Interviewer: The target is a MarR family transcriptional regulator from Bacillota.

Target sequence: MKKKGIGFYFKRIDEIMSMAANAHLKKYDITCSQANILFYMLEKGKNVVMQKEIEQEFGLRHSTIIGLLKRMEKNNFVRVEVNPEDHRCRQVILLDKAFELGSEMKEHRKYMDSLITGALNDEEEKELKNLLTKVYEHMYQDNDKCEK

Starting minibinder: MILMLIEEMMENEHLTKNYPEVQQEYDEIYDLKEDFYDKGNVDEDDYDEFEESLFEKAQKFKKLVKEEIEDPEIKKEIVDVLDEIIFYIGFGYQ

In silico complex, binder last:
């Protein structure tokens, strides 16, 4: 009998959420990776962000972010430009099509969050968040030490 | 994570224009992903079969890339993503 540690449940819950997100996003002709970038910008009210900020936020390889942004630009969600104040830097600008999908993306995020929290009452949800935050902060501190 | 790693892998397909023999490996993983995620409602055995199939295909692809691609930067780019897929599949089991 295989023993399922906590890591298995993180992975399987992520996989279940990915399947649900993929099914929901198909009608908008957008991938999960693209939707995450778009939602990040819309939720934070960031109509323009530096490409490096997106790379850092999502922890993705430079070549991956470039490819994702090119496809988003082809589909008129964003425009990618050289920053006029620093020509070595590129910036990503939300276009009208992205804003037109904004409320639908917000509802998508609510739906995705409910897949986790729908099994929990308010107290359980708060405790889960507290425990996850504790683990996250611990892992972040250890990663810094390993770099040195 | 697996879906987004496969999407990341597909973003580097353009690097292999001069290596037609690896195109089939991209197609096989793409087809596996589409077949699995298009079901929309799967059980635990379906997840296990998907992960096993993906693991086997990623290992085969990695071996082919090491054998067929001469450019070390292109090789590293593709192998790194395949290694992430392989690692993530194994992460949850002890």
């Amino acid at each position: 009998m295989k023993k399922k540690g906590i890591g298995f449940y993180f992975k399987r819950i992520d996989e279940i959420m990915s399947m649900a997100a993929n099914a929901h996003l198909k009608k908008y002709d957008i991938t999960c990776s693209q939707a995450n970038i778009l939602f990040y910008m819309l939720e934070k009210g960031k109509n323009v962000v530096m490409q490096k900020e997106i790379e850092q936020e999502f922890g993705l390889r430079h070549s991956t972010i470039i490819g994702l942004l090119k496809r988003m630009e082809k589909n008129n969600f964003v425009r990618v430009e050289v920053n006029p104040e620093d020509h070595r830097c590129r910036q990503v600008i939300l276009l009208d099509k992205a804003f037109e999908l904004g409320s639908e993306m917000k509802e998508h995020r609510k739906y995705m969050d409910s897949l986790i929290t729908g099994a929990l009452n308010d107290e359980e949800e708060k405790e889960l968040k507290n425990l996850l935050t504790k683990v996250y902060e611990h892992m972040y501190q250890d990663n810094d030490k390993c770099e040195k | 994570m697996i879906l987004m790693l496969i999407e990341e892998m597909m973003e580097n397909e353009h690097l292999t224009k001069n290596y037609p023999e690896v195109q089939q490996e991209y197609d096989e993983i793409y087809d596996l992903k589409e077949d699995f995620y298009d079901k929309g409602n799967v059980d635990e055995d379906d997840y296990d079969e998907f992960e096993e199939s993906l693991f086997e295909k990623a290992q085969k692809f990695k071996k082919l890339v090491k054998e067929e691609i001469e450019d070390p930067e292109i090789k590293k780019e593709i192998v790194d993503v395949l290694d992430e897929i392989i690692f993530y599949i194994g992460f949850g089991y002890q």

All structures and binding effects discussed here come from computer prediction, not laboratory measurement.

The first mutant has L3->F and E8->D in binder helix 1. L3 rests against target S18, N22 and C32, and E8 against target T64. How does predicted binding look?

Designer: Unremarkable, about unchanged. F3 shifts to target S18 and M19, and D8 adds a hydrogen bond to T64 and a salt bridge to R61. Binder D80 loses its own bridge to R61, so gains and losses may cancel. The starting design remains the parent.

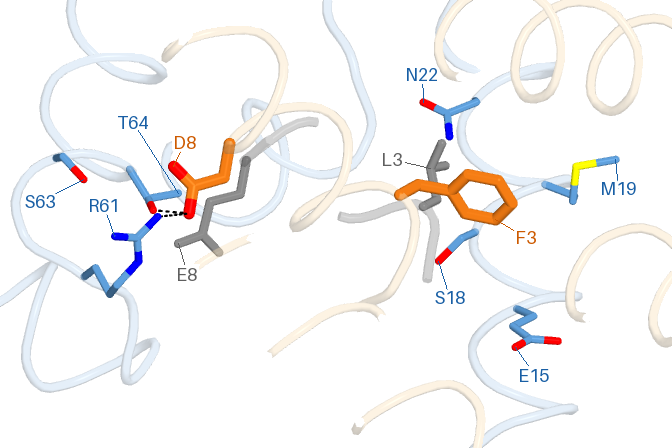
L3->F and E8->D near target S18, M19, R61 and T64, with old side chains gray, new ones orange and target residues blue. Dashes in these pictures mark polar contacts in a single prediction; the text follows the consensus of the predictions, so the two can differ.

Interviewer: Next come E7->I, Y37->K and E77->P. E7 hydrogen-bonds to target S33, Y37 touches M19, and E77 engages R61 and S63. Is this a predicted upgrade?

Designer: No, a large downgrade, with no reliable bound arrangement. Isoleucine cannot make those hydrogen bonds, and proline may disrupt helix 4, but the blame can't be apportioned.

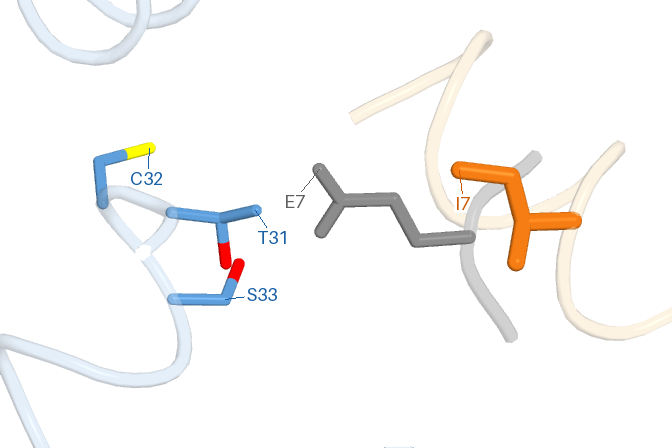
E7->I beside target T31, C32 and S33.

Interviewer: Classify the predicted effect of N12->M, Y47->F and Y88->L. N12 has no lasting contact, Y47 lies on target R12, E15 and I16, and Y88 touches K11 and hydrogen-bonds to D14.

Designer: Enhancing, so this becomes the parent. M12 reaches target R61, F47 keeps the same neighbors without a hydroxyl, and L88 hydrogen-bonds to K11 through its backbone. Extra nonpolar packing may help, though no edit is isolated.

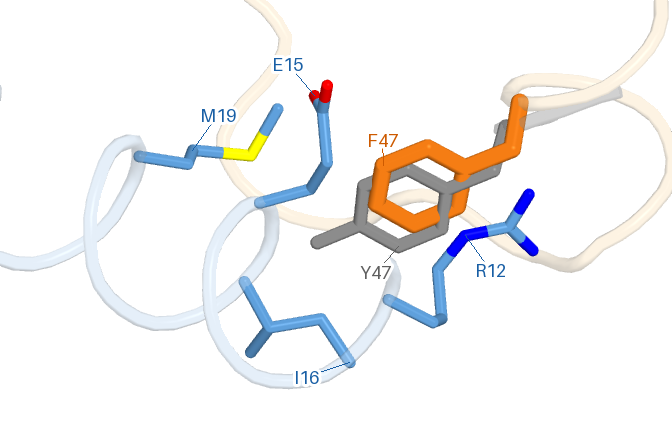
Y47->F beside target R12, E15, I16 and M19.

Interviewer: How do E7->G and Y93->F look? E7 holds target S33, while Y93, in the binder's tail, lies against target K2 and F8.

Designer: Poor; predicted binding deteriorates. F93 keeps both partners, but G7 makes no stable contact. Glycine is the likelier culprit, since it removes the hydrogen bonds and tends to loosen helices.

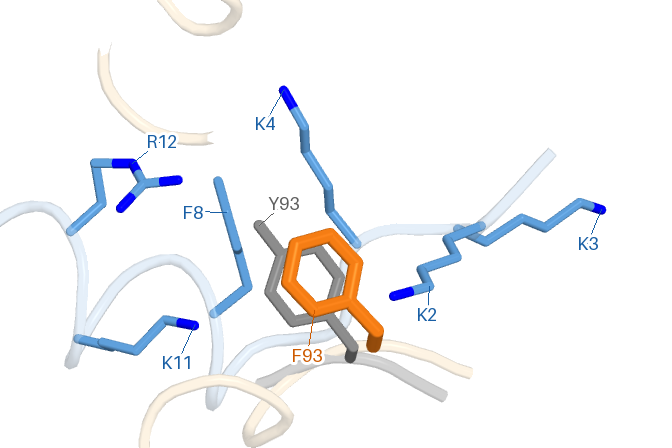
Y93->F near target K2 and F8.

Interviewer: Are M1->G and D80->E an upgrade? M1 touches target D14 and hydrogen-bonds to it through the backbone. D80, in helix 4, only grazes target R61.

Designer: Yes, a predicted upgrade, and both edits carry forward. G1 keeps the backbone bond, which needs no side chain. E80 forms a salt bridge with R61, plausibly because glutamate reaches one carbon farther.

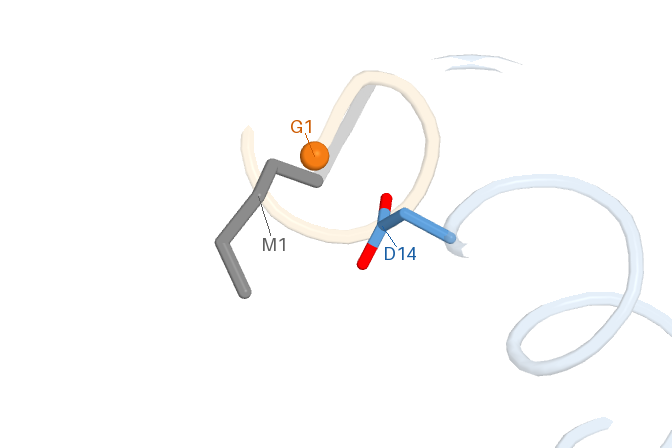
M1->G beside target D14.

Interviewer: Classify M10->D with L15->F, both in helix 1. M10 brushes target R71, and L15 rests on target S63.

Designer: Neutral in the prediction, so the parent stays. D10 forms a salt bridge with R71, while F15 loses hold of the target, perhaps offsetting it.

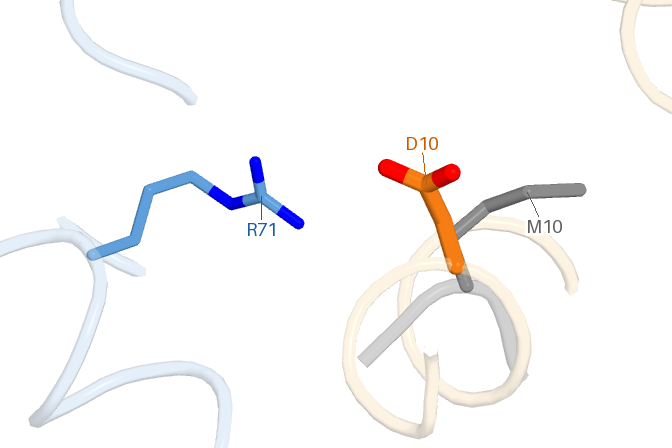
M10->D beside target R71.

Interviewer: How do L3->F, E11->D and Y37->F look? L3 touches target S18 and N22, and Y37 touches M19. E11 lies along target T64, G67 and L68 and pairs with R71.

Designer: Predicted binding holds level, and nothing is adopted. The shorter D11 keeps the R71 salt bridge, F3 covers target E15, S18 and M19, and F37 adds N22. These positions seem to tolerate related side chains.

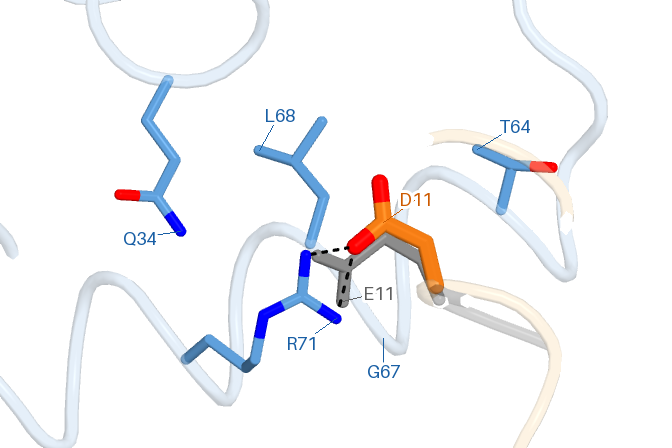
E11->D near target T64, G67, L68 and R71.

Interviewer: Would M10->D, E11->N and I89->A be an upgrade? M10 and E11 both meet target R71, and the backbone of I89 hydrogen-bonds to target K11.

Designer: No, a predicted sideways move. N11 and the backbone of D10 hydrogen-bond to R71, so position 11 apparently needs no charge. A89 hardly reaches K11 and the tail loses contacts, which could mask a gain.

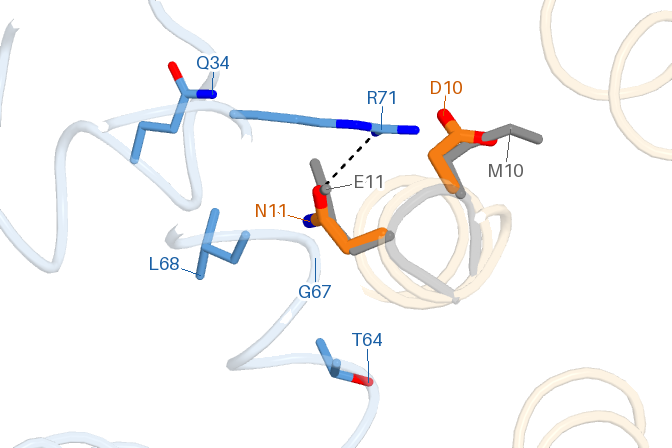
E11->N and M10->D near target T64, L68 and R71.

Interviewer: Classify E8->T, I89->M and G92->Q. In this parent E8 engages target R61 and T64, while the backbones of I89 and G92 bond to target K11 and G5, respectively.

Designer: Strongly detrimental to predicted affinity. T8 has no lasting contact, and M89 and Q92 merely skim K11. Threonine lacks the charge for R61, and glutamine may not adopt glycine's backbone shape, so both ends of the binder probably suffer.

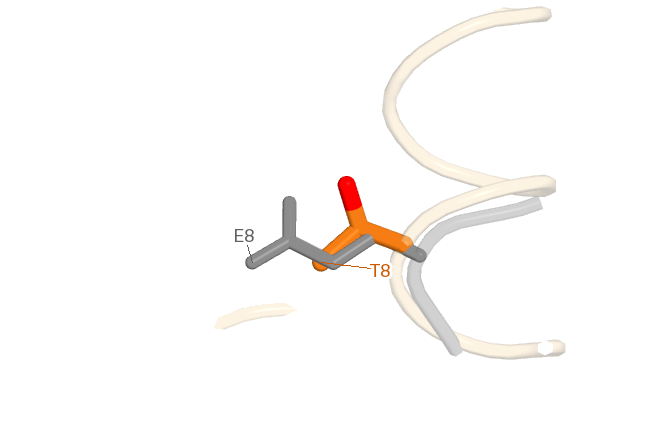
E8->T, with the old binder overlaid on the new pose and no target residue near enough to draw.

Interviewer: How does L3->F look with E11->N? L3 again starts on target S18 and N22, and E11 is paired with target R71.

Designer: Predicted binding is much the same, so we keep the parent. F3 moves toward target E15 and M19, and N11 replaces the salt bridge with a hydrogen bond. Both look like even exchanges.

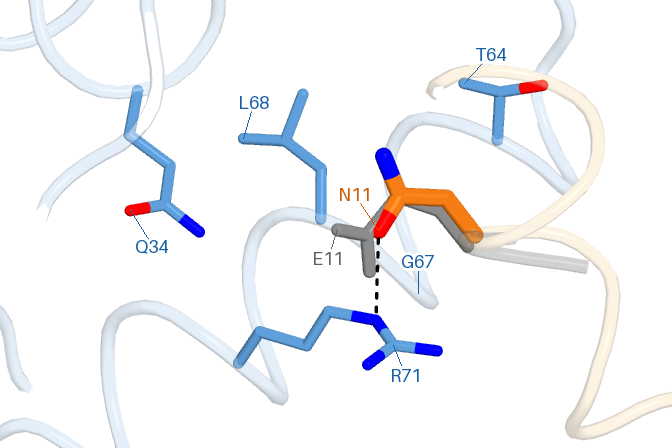
E11->N near target T64, G67, L68 and R71.

Interviewer: Do L3->Y, E11->K and F47->Y make an upgrade? L3 and E11 start as before, and F47, in helix 3, covers target R12, E15 and I16.

Designer: No, a steep predicted downgrade. Y3 gains a hydrogen bond to target N22 and Y47 keeps its neighbors, but the new lysine retains only T64. Repulsion from target R71 is my leading suspect, as acidic and neutral residues are tolerated there.

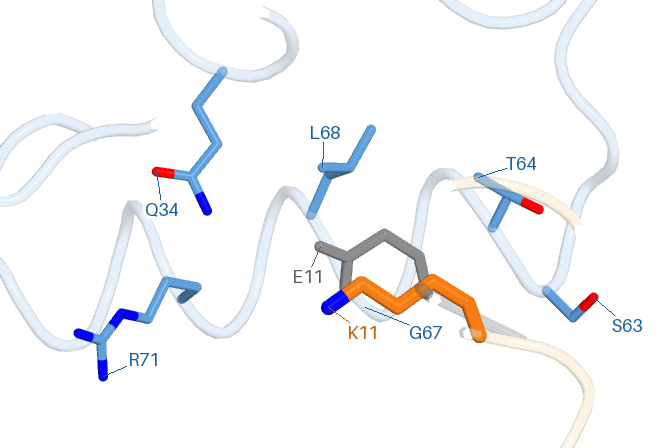
E11->K near target T64, L68 and R71.

Interviewer: Classify F47->W, F91->Q and Q94->F. F47 sits on that same patch. In the tail, F91 touches target G7 and K11, and Q94 bonds backbone to backbone with target K3.

Designer: Heavily detrimental, as modelled. W47 loses target I16, Q91 disengages, and F94 lies against K11 instead of bonding to K3. Tryptophan may be too bulky, or the tail may depend on the ring of F91.

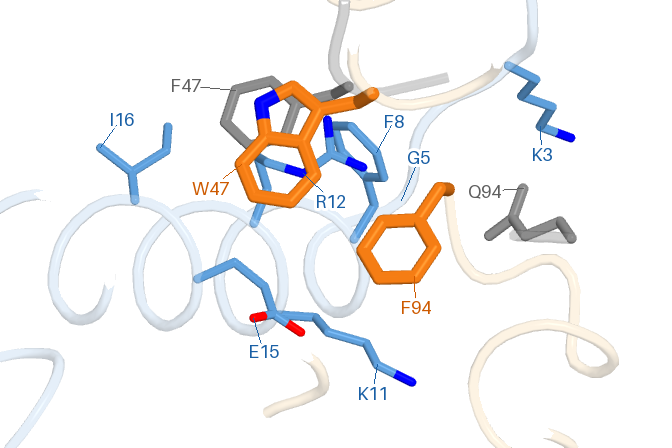
F47->W and Q94->F near target K3, K11, R12, E15 and I16.

Interviewer: How do M10->D, E11->N and L15->F look together? M10 grazes target R71, E11 pairs with it, and L15 touches target S63.

Designer: Promising: predicted binding improves, giving a new parent. N11 and the backbone of D10 hydrogen-bond to R71. F15 makes no stable contact, but binder M12 picks up S63 and E77 bonds to the backbone of target H62. Each edit has appeared in neutral mutants, and the contacts don't fully explain why this combination does better.

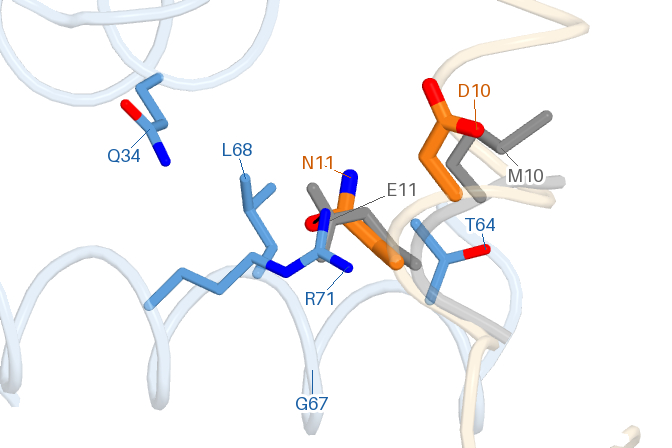
E11->N and M10->D beside target T64, G67, L68 and R71.

Interviewer: Are K33->R and E51->D an upgrade? K33, in helix 2, has no regular target contact. E51, in helix 3, bridges target K11 and R12, close to the like-charged E15.

Designer: No, a predicted downgrade. R33 still makes no contact. D51 keeps R12 and remains near E15 but loses K11, suggesting aspartate is too short to serve both basic residues.

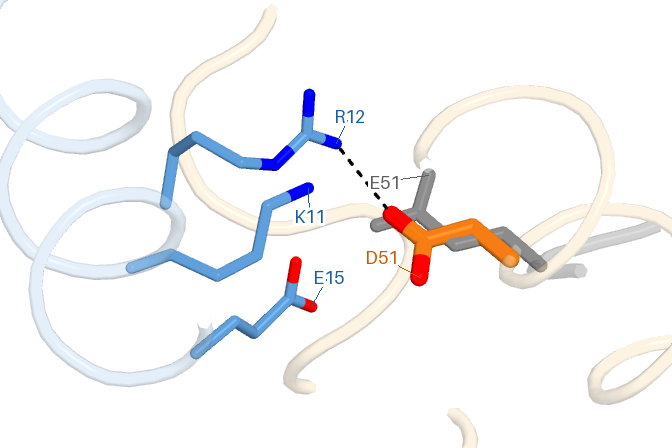
E51->D near target K11, R12 and E15.

Interviewer: Classify Y37->M, E80->D and V81->A. Y37 touches target M19, while E80 and V81 both hold target R61.

Designer: Detrimental to predicted affinity. M37 keeps M19 and adds target N22, but D80 and A81 scarcely reach R61. Shortening them probably costs the grip on that arginine, consistent with the earlier gain that included D80->E.

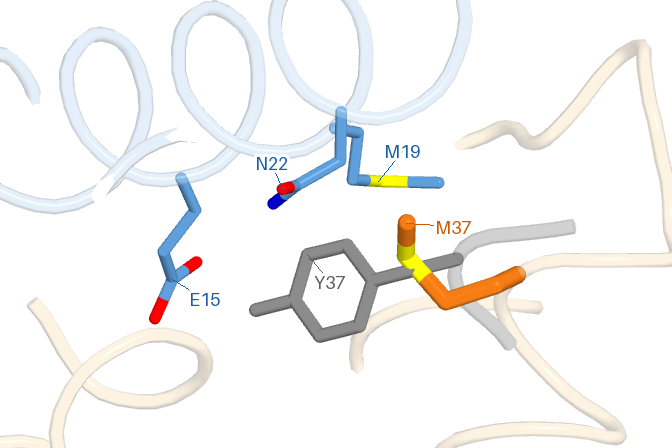
Y37->M near target E15, M19 and N22.

Interviewer: How do E7->S, E13->R and E77->Y look? E7 bonds to target S33, E13 pairs with R71, and E77 contacts R61, H62 and S63.

Designer: Very poor; predicted binding falls sharply. S7 and R13 lose steady contact, and Y77 moves to target T64, which binder E8 and N11 no longer hold as before. Removing these acids and adding arginine likely suits this basic surface badly.

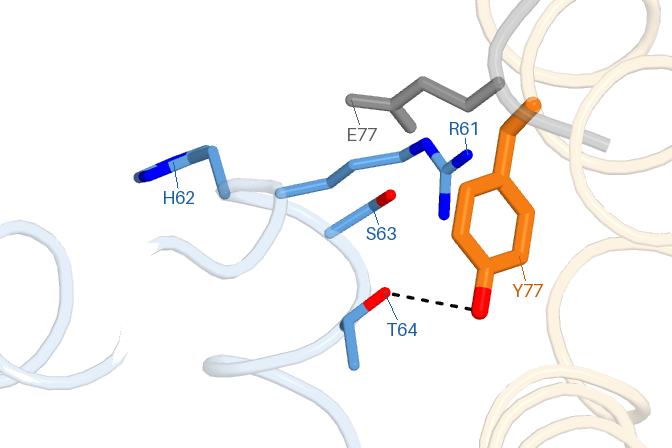
E77->Y near target R61, H62, S63 and T64.

Interviewer: Which design is best overall?

Designer: The last parent, with a confidently modelled interface and far better predicted binding than the start. It carries M1->G, M10->D, E11->N, N12->M, L15->F, Y47->F, D80->E and Y88->L.

Final sequence: GILMLIEEMDNMEHFTKNYPEVQQEYDEIYDLKEDFYDKGNVDEDDFDEFEESLFEKAQKFKKLVKEEIEDPEIKKEIVEVLDEIIFLIGFGYQ

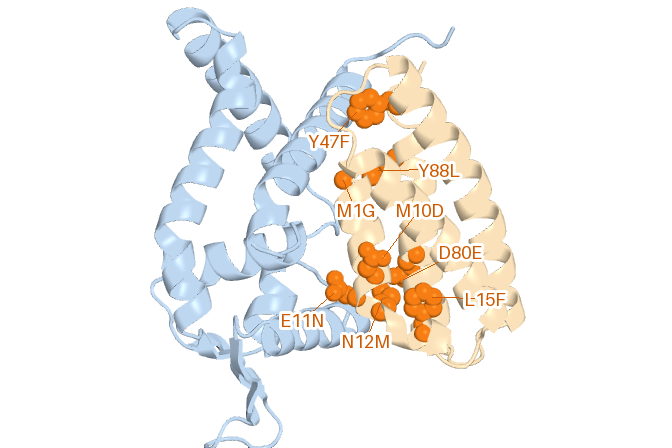
The final complex, with the target pale blue, the binder pale orange and side chains changed from the start as orange spheres.

Interviewer: What does this target want from a binder?

Designer: The predictions favor acids long enough to reach its basic residues: binder E8, E80 and E84 around target R61, E13 at R71, and E44 and E51 at the patch of K4, K11 and R12. They also favor glutamate at binder positions 7 and 77, hydrogen-bonding to target S33 and S63. Position 11 accepts an acid or asparagine, with asparagine favored alongside D10 and F15.

Nonpolar packing comes from binder M12 and V81 on target R61, F47 on R12 and I16, and F36 and Y37 on M19. The tail, including F91 and G92, holds the target's N-terminal stretch through packing and backbone bonds.

The predictions argue against positive charge facing target R71, shorter side chains at binder positions 51, 80 and 81, replacing E7 or E77, and remodelling the tail. Since every mutant combines edits, these preferences remain inferences.